# Minibinder design against alkylmercury lyase

The target was alkylmercury lyase from Spirochaetales.

Target sequence: MILFQYFCGCPNSSITLANLQSVMRKQHIPDDNLDIVEISSIEQAEREKFSGSPTILIDNIDIYTLEKPVSFSFACRVYNIQGQNTGVLPESFIESRMDEIQQRLREVT

Starting binder, 66 residues: GKYRWVWYQGEPEKRRFTLEELKAFVKEFRREYELGMMIINRDEETGEYDVEYAPMTLEEEPEPNQ

Computed backbone of the complex, before any changes:
């Protein structure tokens, strides 16, 4: 189950969502495996442990940190991808981390 | 040239807010900075919020060859 979290007005969210959906199509992942959730308040951000916009979780694992979120944020999130600071998760990064998380799940007996 | 995101300067700043102060801070931070680190934790004893933050800024990249 893939969860895409964002806040309205973050310019990076639509770009990252398009990248995620492109990877899902390439890998034949059905649309109903994706849940798109708007975070619209500080209280919701705290409850959901929202790490900033946008965030992609796979089975509650953040694809950037490879860990479960513990604190929260309500800003446009900084990602460092191959030494470059960006607010956008590119397709290749998303694909690689989806593969990594799937590998970890297979190794858990 | 081209631009890159760099950390503003120095170390991240740390502040403590009530909920209402946090809401105002977040609105201002998001309006002023397109990108940045913001990590929020609630102090359960006081109900106030500890925020660690650092905005990013754009820096023009130098030309690689002249």
């Amino acid at each position: 189950m893939i969860l895409f979290q964002y806040f309205c007005g973050c310019p990076n969210s639509s770009i990252t969502l398009a990248n995620l959906q492109s990877v899902m199509r390439k890998q034949h992942i059905p649309d109903d495996n994706l849940d798109i959730v708007e975070i619209s308040s500080i209280e919701q951000a705290e409850r959901e442990k929202f790490s900033g916009s946008p965030t992609i979780l796979i089975d509650n694992i953040d694809i950037y940190t490879l860990e479960k979120p513990v604190s929260f944020s309500f800003a446009c999130r900084v990602y460092n991808i191959q030494g470059q600071n960006t607010g956008v998760l590119p397709e290749s990064f998303i694909e690689s981390r989806m593969d990594e998380i799937q590998q970890r799940l297979r190794e858990v007996t | 040239g081209k631009y890159r995101w760099v950390w503003y300067q120095g170390e991240p700043e740390k502040r403590r807010f009530t909920l209402e102060e946090l809401k105002a801070f977040v609105k201002e931070f998001r309006r002023e900075y397109e990108l940045g680190m913001m990590i929020i934790n609630r102090d359960e004893e006081t109900g106030e919020y500890d925020v660690e933050y650092a905005p990013m800024t754009l820096e023009e990249e130098p030309e690689p060859n002249q």

All structures and outcomes here were computed, and none was measured in an experiment.

Round 1. L35R and I40T changed the binder's third strand, where Leu35 rested against target Cys76, Val78 and Gly87, and Ile40 against target Phe72 and Ser73. Computed binding dropped steeply, and the starting design remained the incumbent. No reliable binding mode emerged, possibly because two hydrophobic contacts turned polar together.

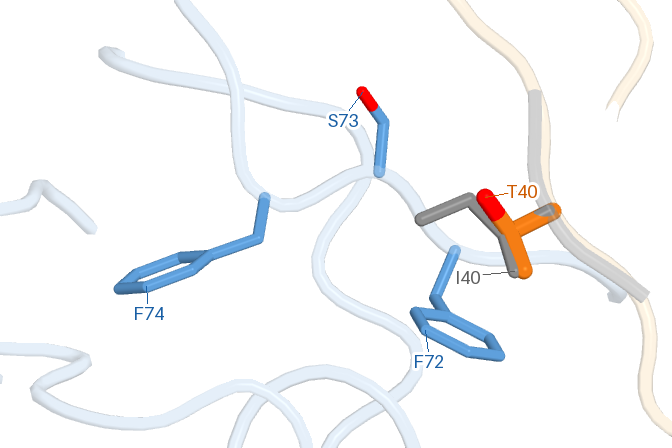
I40T beside target Phe72, Ser73 and Phe74, with the old side chain gray, the new one orange and target residues blue. The close-ups each come from a single predicted structure, whose polar contacts are dashed; the text counts only contacts that most of the models share.

Round 2. R30G altered a helix residue lying against target Phe7, and M37K a strand residue that grazed target Val78. The variant ranked lower. Gly30 made no lasting contact, while Lys37 remained peripheral. Lost packing or a helix loosened by glycine may have been responsible.

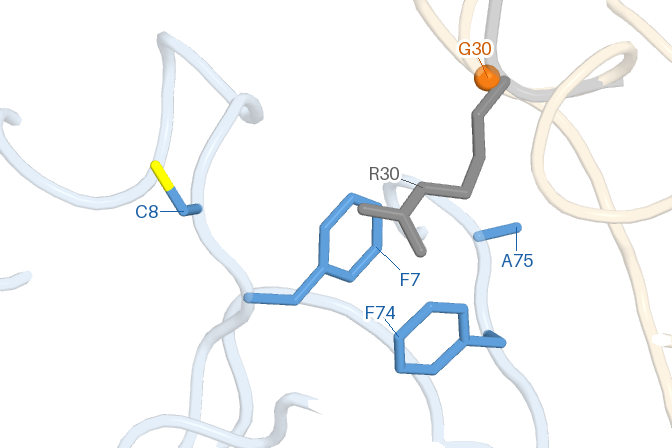
R30G near target Phe7, Phe74 and Ala75.

Round 3. R30Y replaced the same neighbour of target Phe7, while Y49K replaced a tyrosine that hydrogen-bonded to target Glu46 and leaned on target Phe72. The pair was predicted to be severely damaging. The binder could not be placed with confidence, perhaps because lysine cannot reproduce Tyr49's aromatic packing.

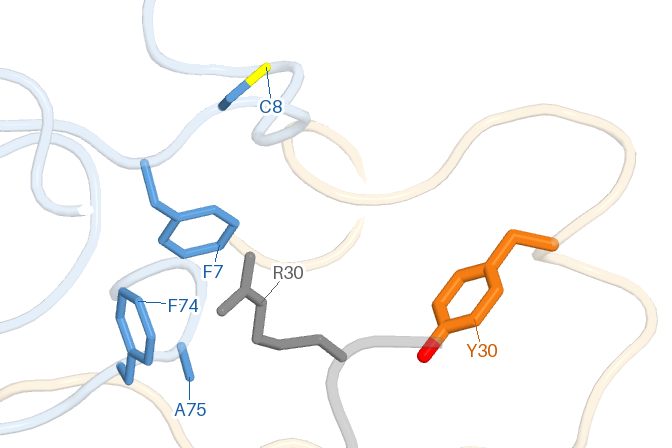
R30Y overlaid on the incumbent's pose, near target Phe7 and Phe74.

Round 4. E59R reversed a charge on the binder's fourth strand, where Glu59 had no persistent target contact. Computed binding went up, making this the incumbent. Arg59 made no lasting contact either, so the benefit was presumably indirect. Binder Trp7 left target Val78 and took over binder Trp5's packing and backbone hydrogen bond with target Asn85, while binder Arg30 reached target Phe74.

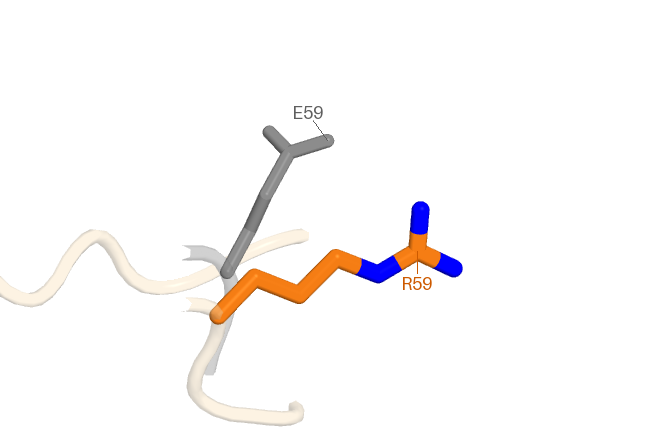
E59R, with no target residue near enough to draw.

Round 5. V26W enlarged a helix residue nestled against target Ile42 and Phe74. The predicted effect was strongly negative. Trp26 touched target Phe74 and hydrogen-bonded to its backbone but left Ile42, and binder Phe29, Arg30 and Leu35 each lost packing. The bulky indole probably disturbed a close fit, at a cost that new hydrogen bonds did not repay.

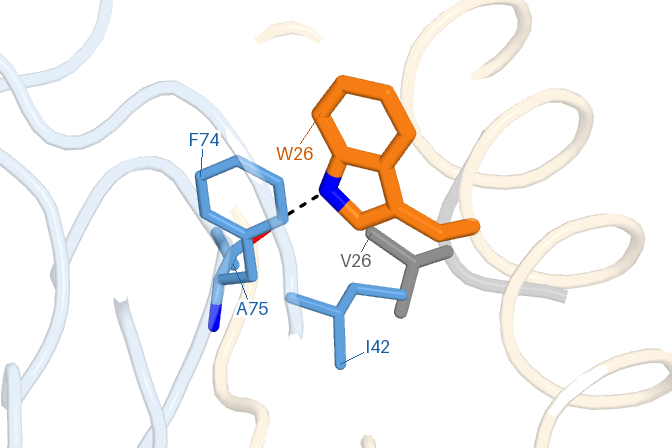
V26W among target Ile42, Phe74 and Ala75.

Round 6. I39T changed a strand residue that only brushed target Ser71 and Phe72. It was predicted to be tolerated, with little change in rank, and the incumbent stayed. Thr39 was equally marginal, suggesting that the interface depended little on this side chain.

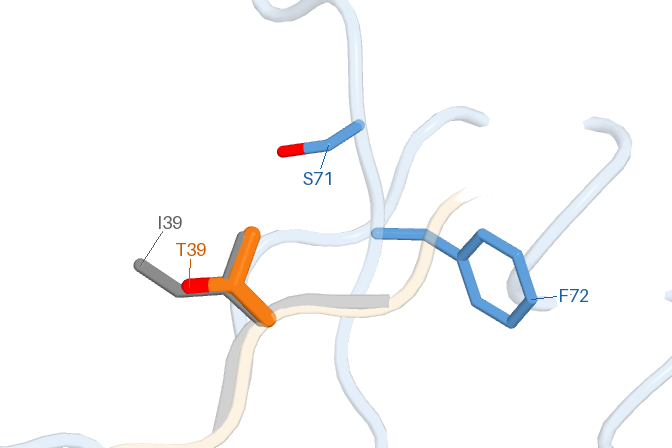
I39T beside target Ser71 and Phe72.

Round 7. L35R alone replaced the leucine lying on target Cys76 and Gly87. Computed binding went down. Arg35 kept those contacts and hydrogen-bonded to target Asn12 and the backbones of target Pro11 and Arg77, but binder Trp7 lost its backbone bond to target Asn85. Partly burying a charge may have outweighed the new bonds. The steeper fall in round 1 suggested that I40T had added harm there.

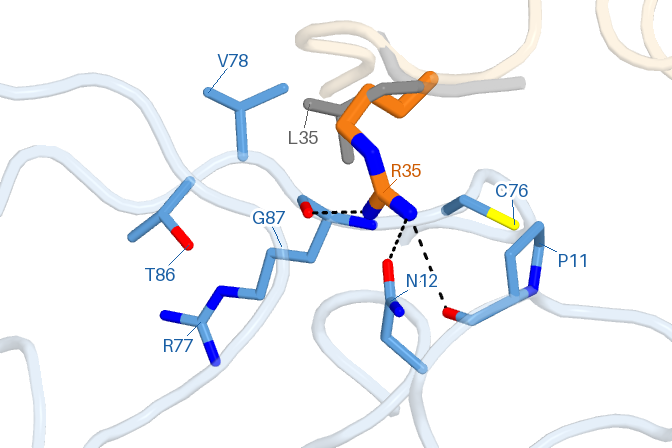
L35R among target Pro11, Asn12, Cys76, Arg77 and Gly87.

Round 8. M56L changed a fourth-strand residue contacting target Val78 and Asn85, and E63V a loop residue with no regular target partner. The variant ranked higher and became the incumbent. Leu56 kept both contacts and Val63 gained none, so the contacts did not explain the rise, and neither mutation could be credited alone.

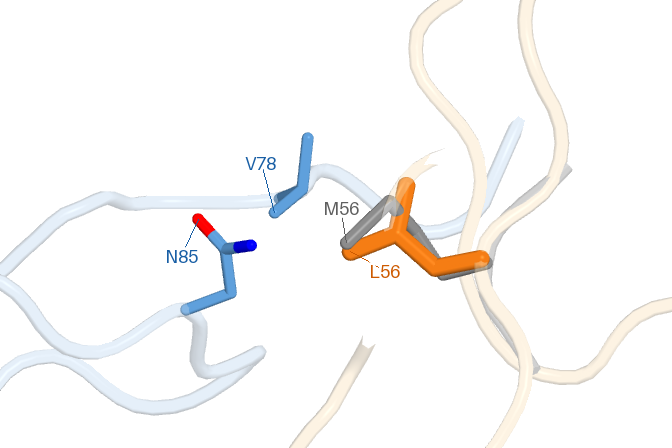
M56L beside target Val78 and Asn85.

Round 9. R30Q and L35P replaced the arginine on target Phe7 and Phe74 and the leucine on target Cys76 and Gly87. Computed binding fell sharply. Gln30 retained target Phe7 and bonded to the Phe74 backbone, while Pro35 touched target Cys76 and Val78. Proline suits strands poorly and may have strained this one beside binder Gly36, which paired with the target backbone.

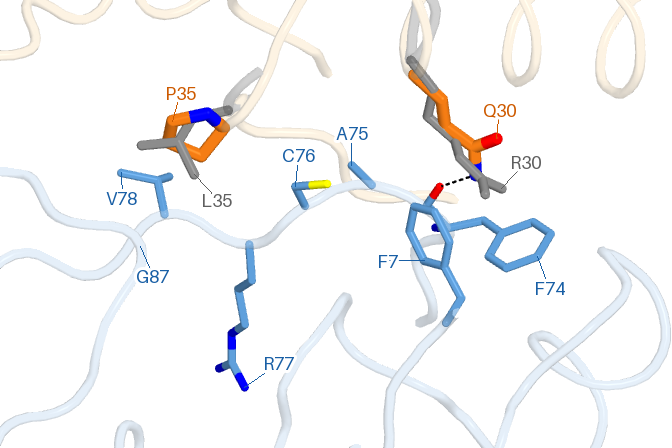
L35P and R30Q with target Phe7, Phe74, Cys76 and Val78.

Round 10. I40F changed the residue that lay on target Phe72 and Ser73 and paired with the Phe72 backbone, and L56E the one on target Val78 and Asn85. The variant ranked far lower. Its placement was uncertain; crowding by the ring or a charge beside target Val78 could have been the cause.

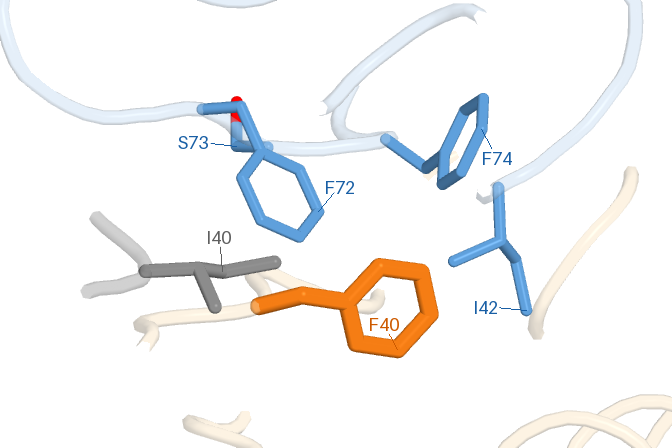
I40F near target Ile42, Phe72, Ser73 and Phe74.

Round 11. F29M replaced a ring resting on target Ala75, and L35F the leucine on target Cys76 and Gly87. Together they were predicted to be highly damaging. Met29 lost steady contact, Phe35 touched target Pro11 and Cys76, and binder Trp7 and Leu56 lost interactions with target Asn85. The larger residue at 35 may have displaced this end of the interface.

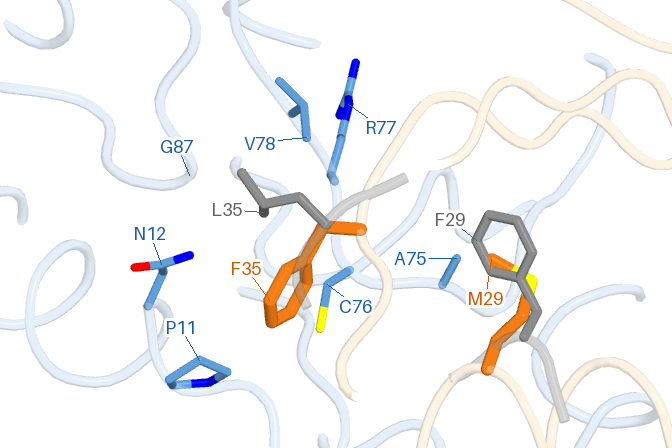
L35F and F29M with target Pro11, Ala75, Cys76 and Gly87.

Round 12. V6P altered a first-strand residue skimming target Gln84, and L22H a helix residue against target Ile42. Computed binding went far down. No dependable complex was modelled. Proline could have disrupted the strand next to binder Trp7, and histidine was probably a poor partner for target Ile42.

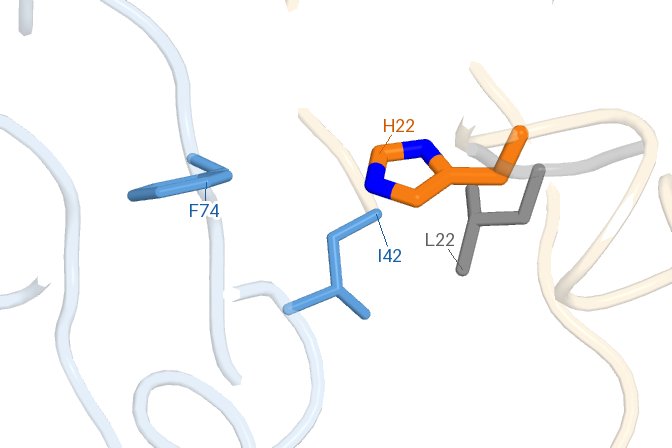
L22H overlaid on the incumbent's pose, near target Ile42 and Phe74.

Round 13. R4S changed a residue that scarcely reached target Gln84, and K23R a lysine salt-bridged to target Glu43. The predicted effect was large and negative. Ser4 had no stable contact. Arg23 kept the bridge and touched target Ile42, but binder Val26 lost that residue and binder Trp7 lost its backbone bond, suggesting a shift in how the binder sat.

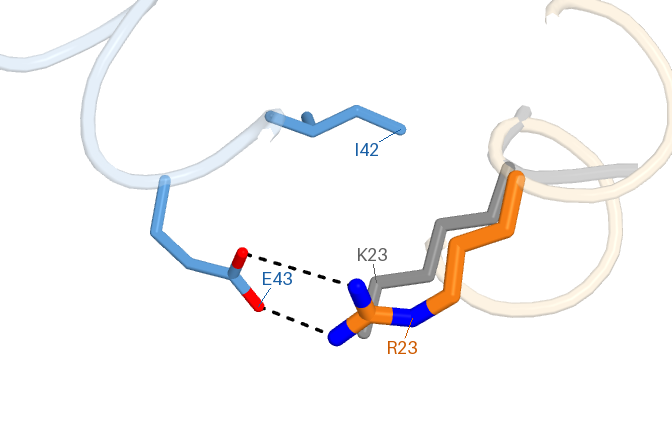
K23R beside target Ile42 and Glu43.

Round 14. V6Y replaced the valine grazing target Gln84, and R42H an arginine salt-bridged to target Glu46. The variant ranked far below the incumbent. His42 offered a hydrogen bond in place of the bridge, while Tyr6 brushed target Asn85 and binder Trp7 lost its hold there. Either weaker charge pairing or the disturbed first strand could have mattered.

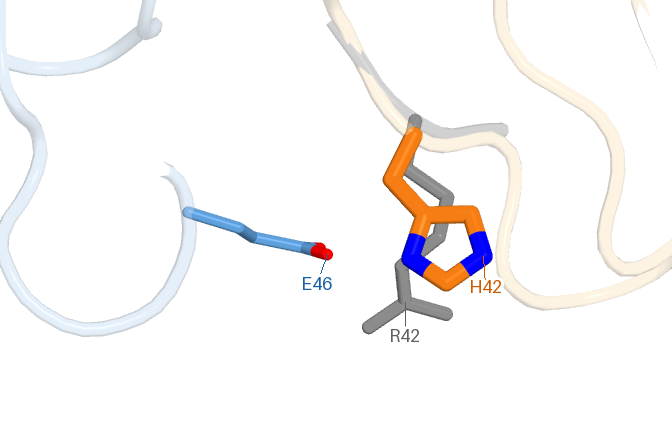
R42H beside target Glu46.

Round 15. P12I changed a loop residue without lasting target contact, and R30I the arginine on target Phe7 and Phe74. The pair was predicted to be advantageous and was carried into the incumbent. Ile30 kept both contacts, Ile12 made none, and binder Met38 gained target Phe74. A compact hydrophobic residue plausibly suited these rings better than arginine, although R30I was never tested alone.

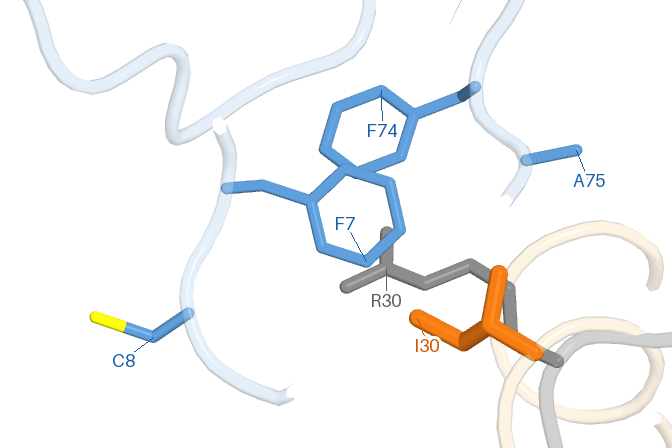
R30I near target Phe7, Phe74 and Ala75.

Round 16. W7L replaced the tryptophan that lay against target Asn85 and bonded to it through the binder backbone. Computed binding plunged. The variant had no trustworthy pose. Since leucine has the same backbone groups, the large ring probably supplied packing or held the strand in position.

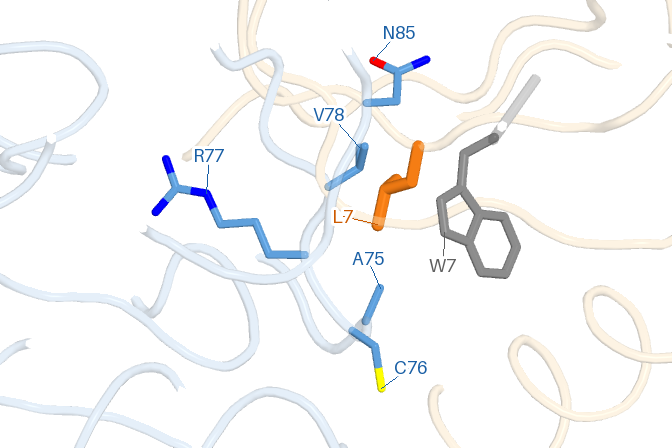
W7L overlaid on the incumbent's pose, near target Val78 and Asn85.

Round 17. L22M changed the leucine on target Ile42, and E34W a loop residue skirting target Pro11 and Cys76. The variant ranked much lower. Met22 still met target Ile42, and Trp34 stayed peripheral. Despite some new packing elsewhere, binder Arg42 lost its salt bridge and binder Met38 and Ile40 each lost a contact, which suggested a less well seated third strand.

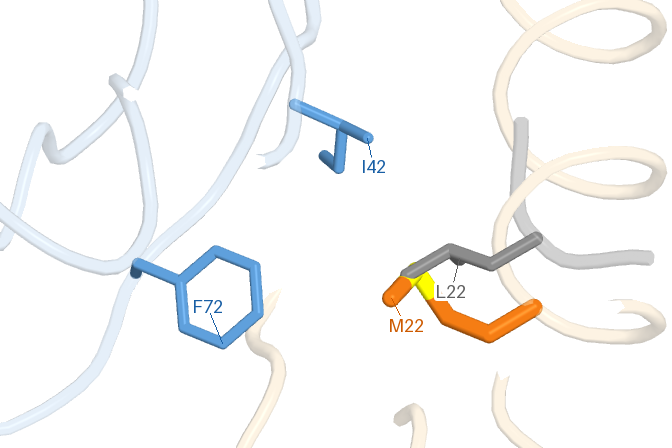
L22M near target Ile42 and Phe72.

Round 18. L22T shortened the residue on target Ile42, and G36S added a side chain where the binder backbone paired with target Cys76. The predicted effect was heavily negative. Ser36 added a backbone bond to target Val78, but Thr22 hardly reached target Ile42 and binder Phe29 left target Ala75. Lost packing apparently outweighed the extra bond.

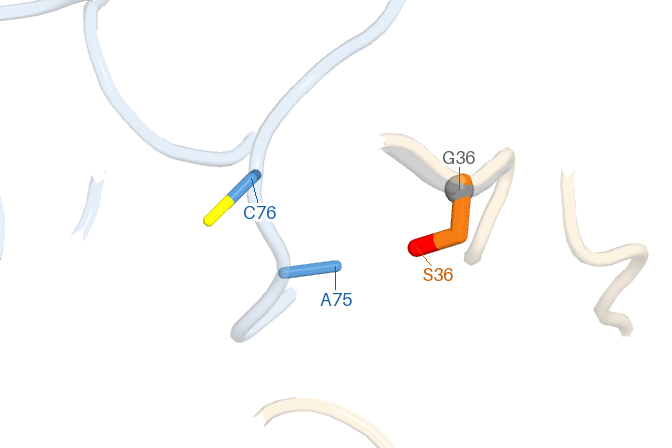
G36S beside target Ala75 and Cys76.

Round 19. I30Y and I40Y replaced the isoleucines on target Phe7 and Phe74 and on target Phe72 and Ser73. Computed binding went down greatly. No convincing pose was found, possibly because one or both sites lacked room for tyrosine.

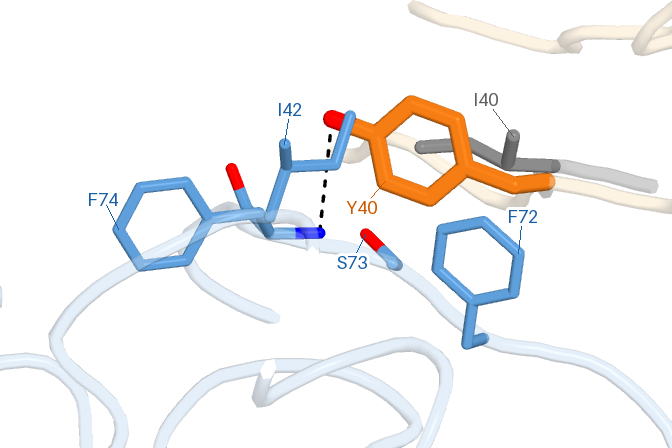
I40Y near target Ile42, Phe72, Ser73 and Phe74.

The best design was the incumbent from round 15, carrying P12I, R30I, M56L, E59R and E63V. It ranked far higher than the start, and its interface was predicted with confidence.

Final binder: GKYRWVWYQGEIEKRRFTLEELKAFVKEFIREYELGMMIINRDEETGEYDVEYAPLTLREEPVPNQ

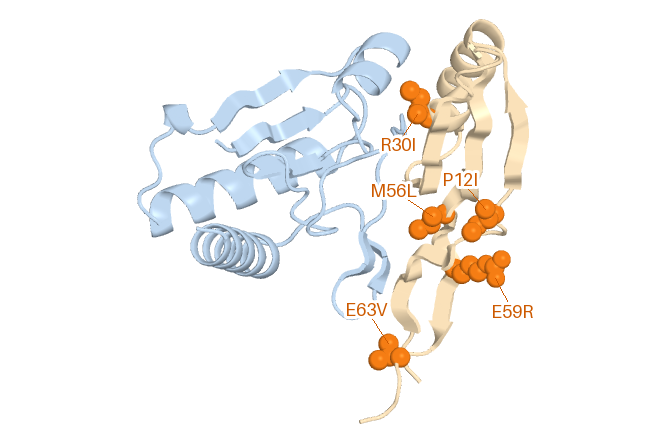
The final complex, with the target pale blue, the binder pale orange and side chains that differ from the start as orange spheres.

The predictions favored a binder strand running along the target loop from Phe72 to Cys76, held by backbone hydrogen bonds from binder Gly36, Met38 and Ile40. Around it they favored moderately sized aliphatic side chains: binder Leu22 and Val26 on target Ile42, Ile30 on target Phe7 and Phe74, Leu35 on target Cys76 and Gly87, and Leu56 on target Val78 and Asn85. The binder's aromatic contacts came from Trp7 on target Asn85, Phe29 on target Ala75 and Tyr49 on target Phe72. Positive binder Lys23 and Arg42 matched target Glu43 and Glu46, respectively.

Single mutations argued against great bulk at binder position 26, arginine at 35 and loss of the ring at 7. Paired mutations argued, less directly, against strand prolines, aromatics at 30, 35 or 40, and polar residues at 22, 40 or 56. Across these predictions, keeping close hydrophobic packing was favored over adding hydrogen bonds.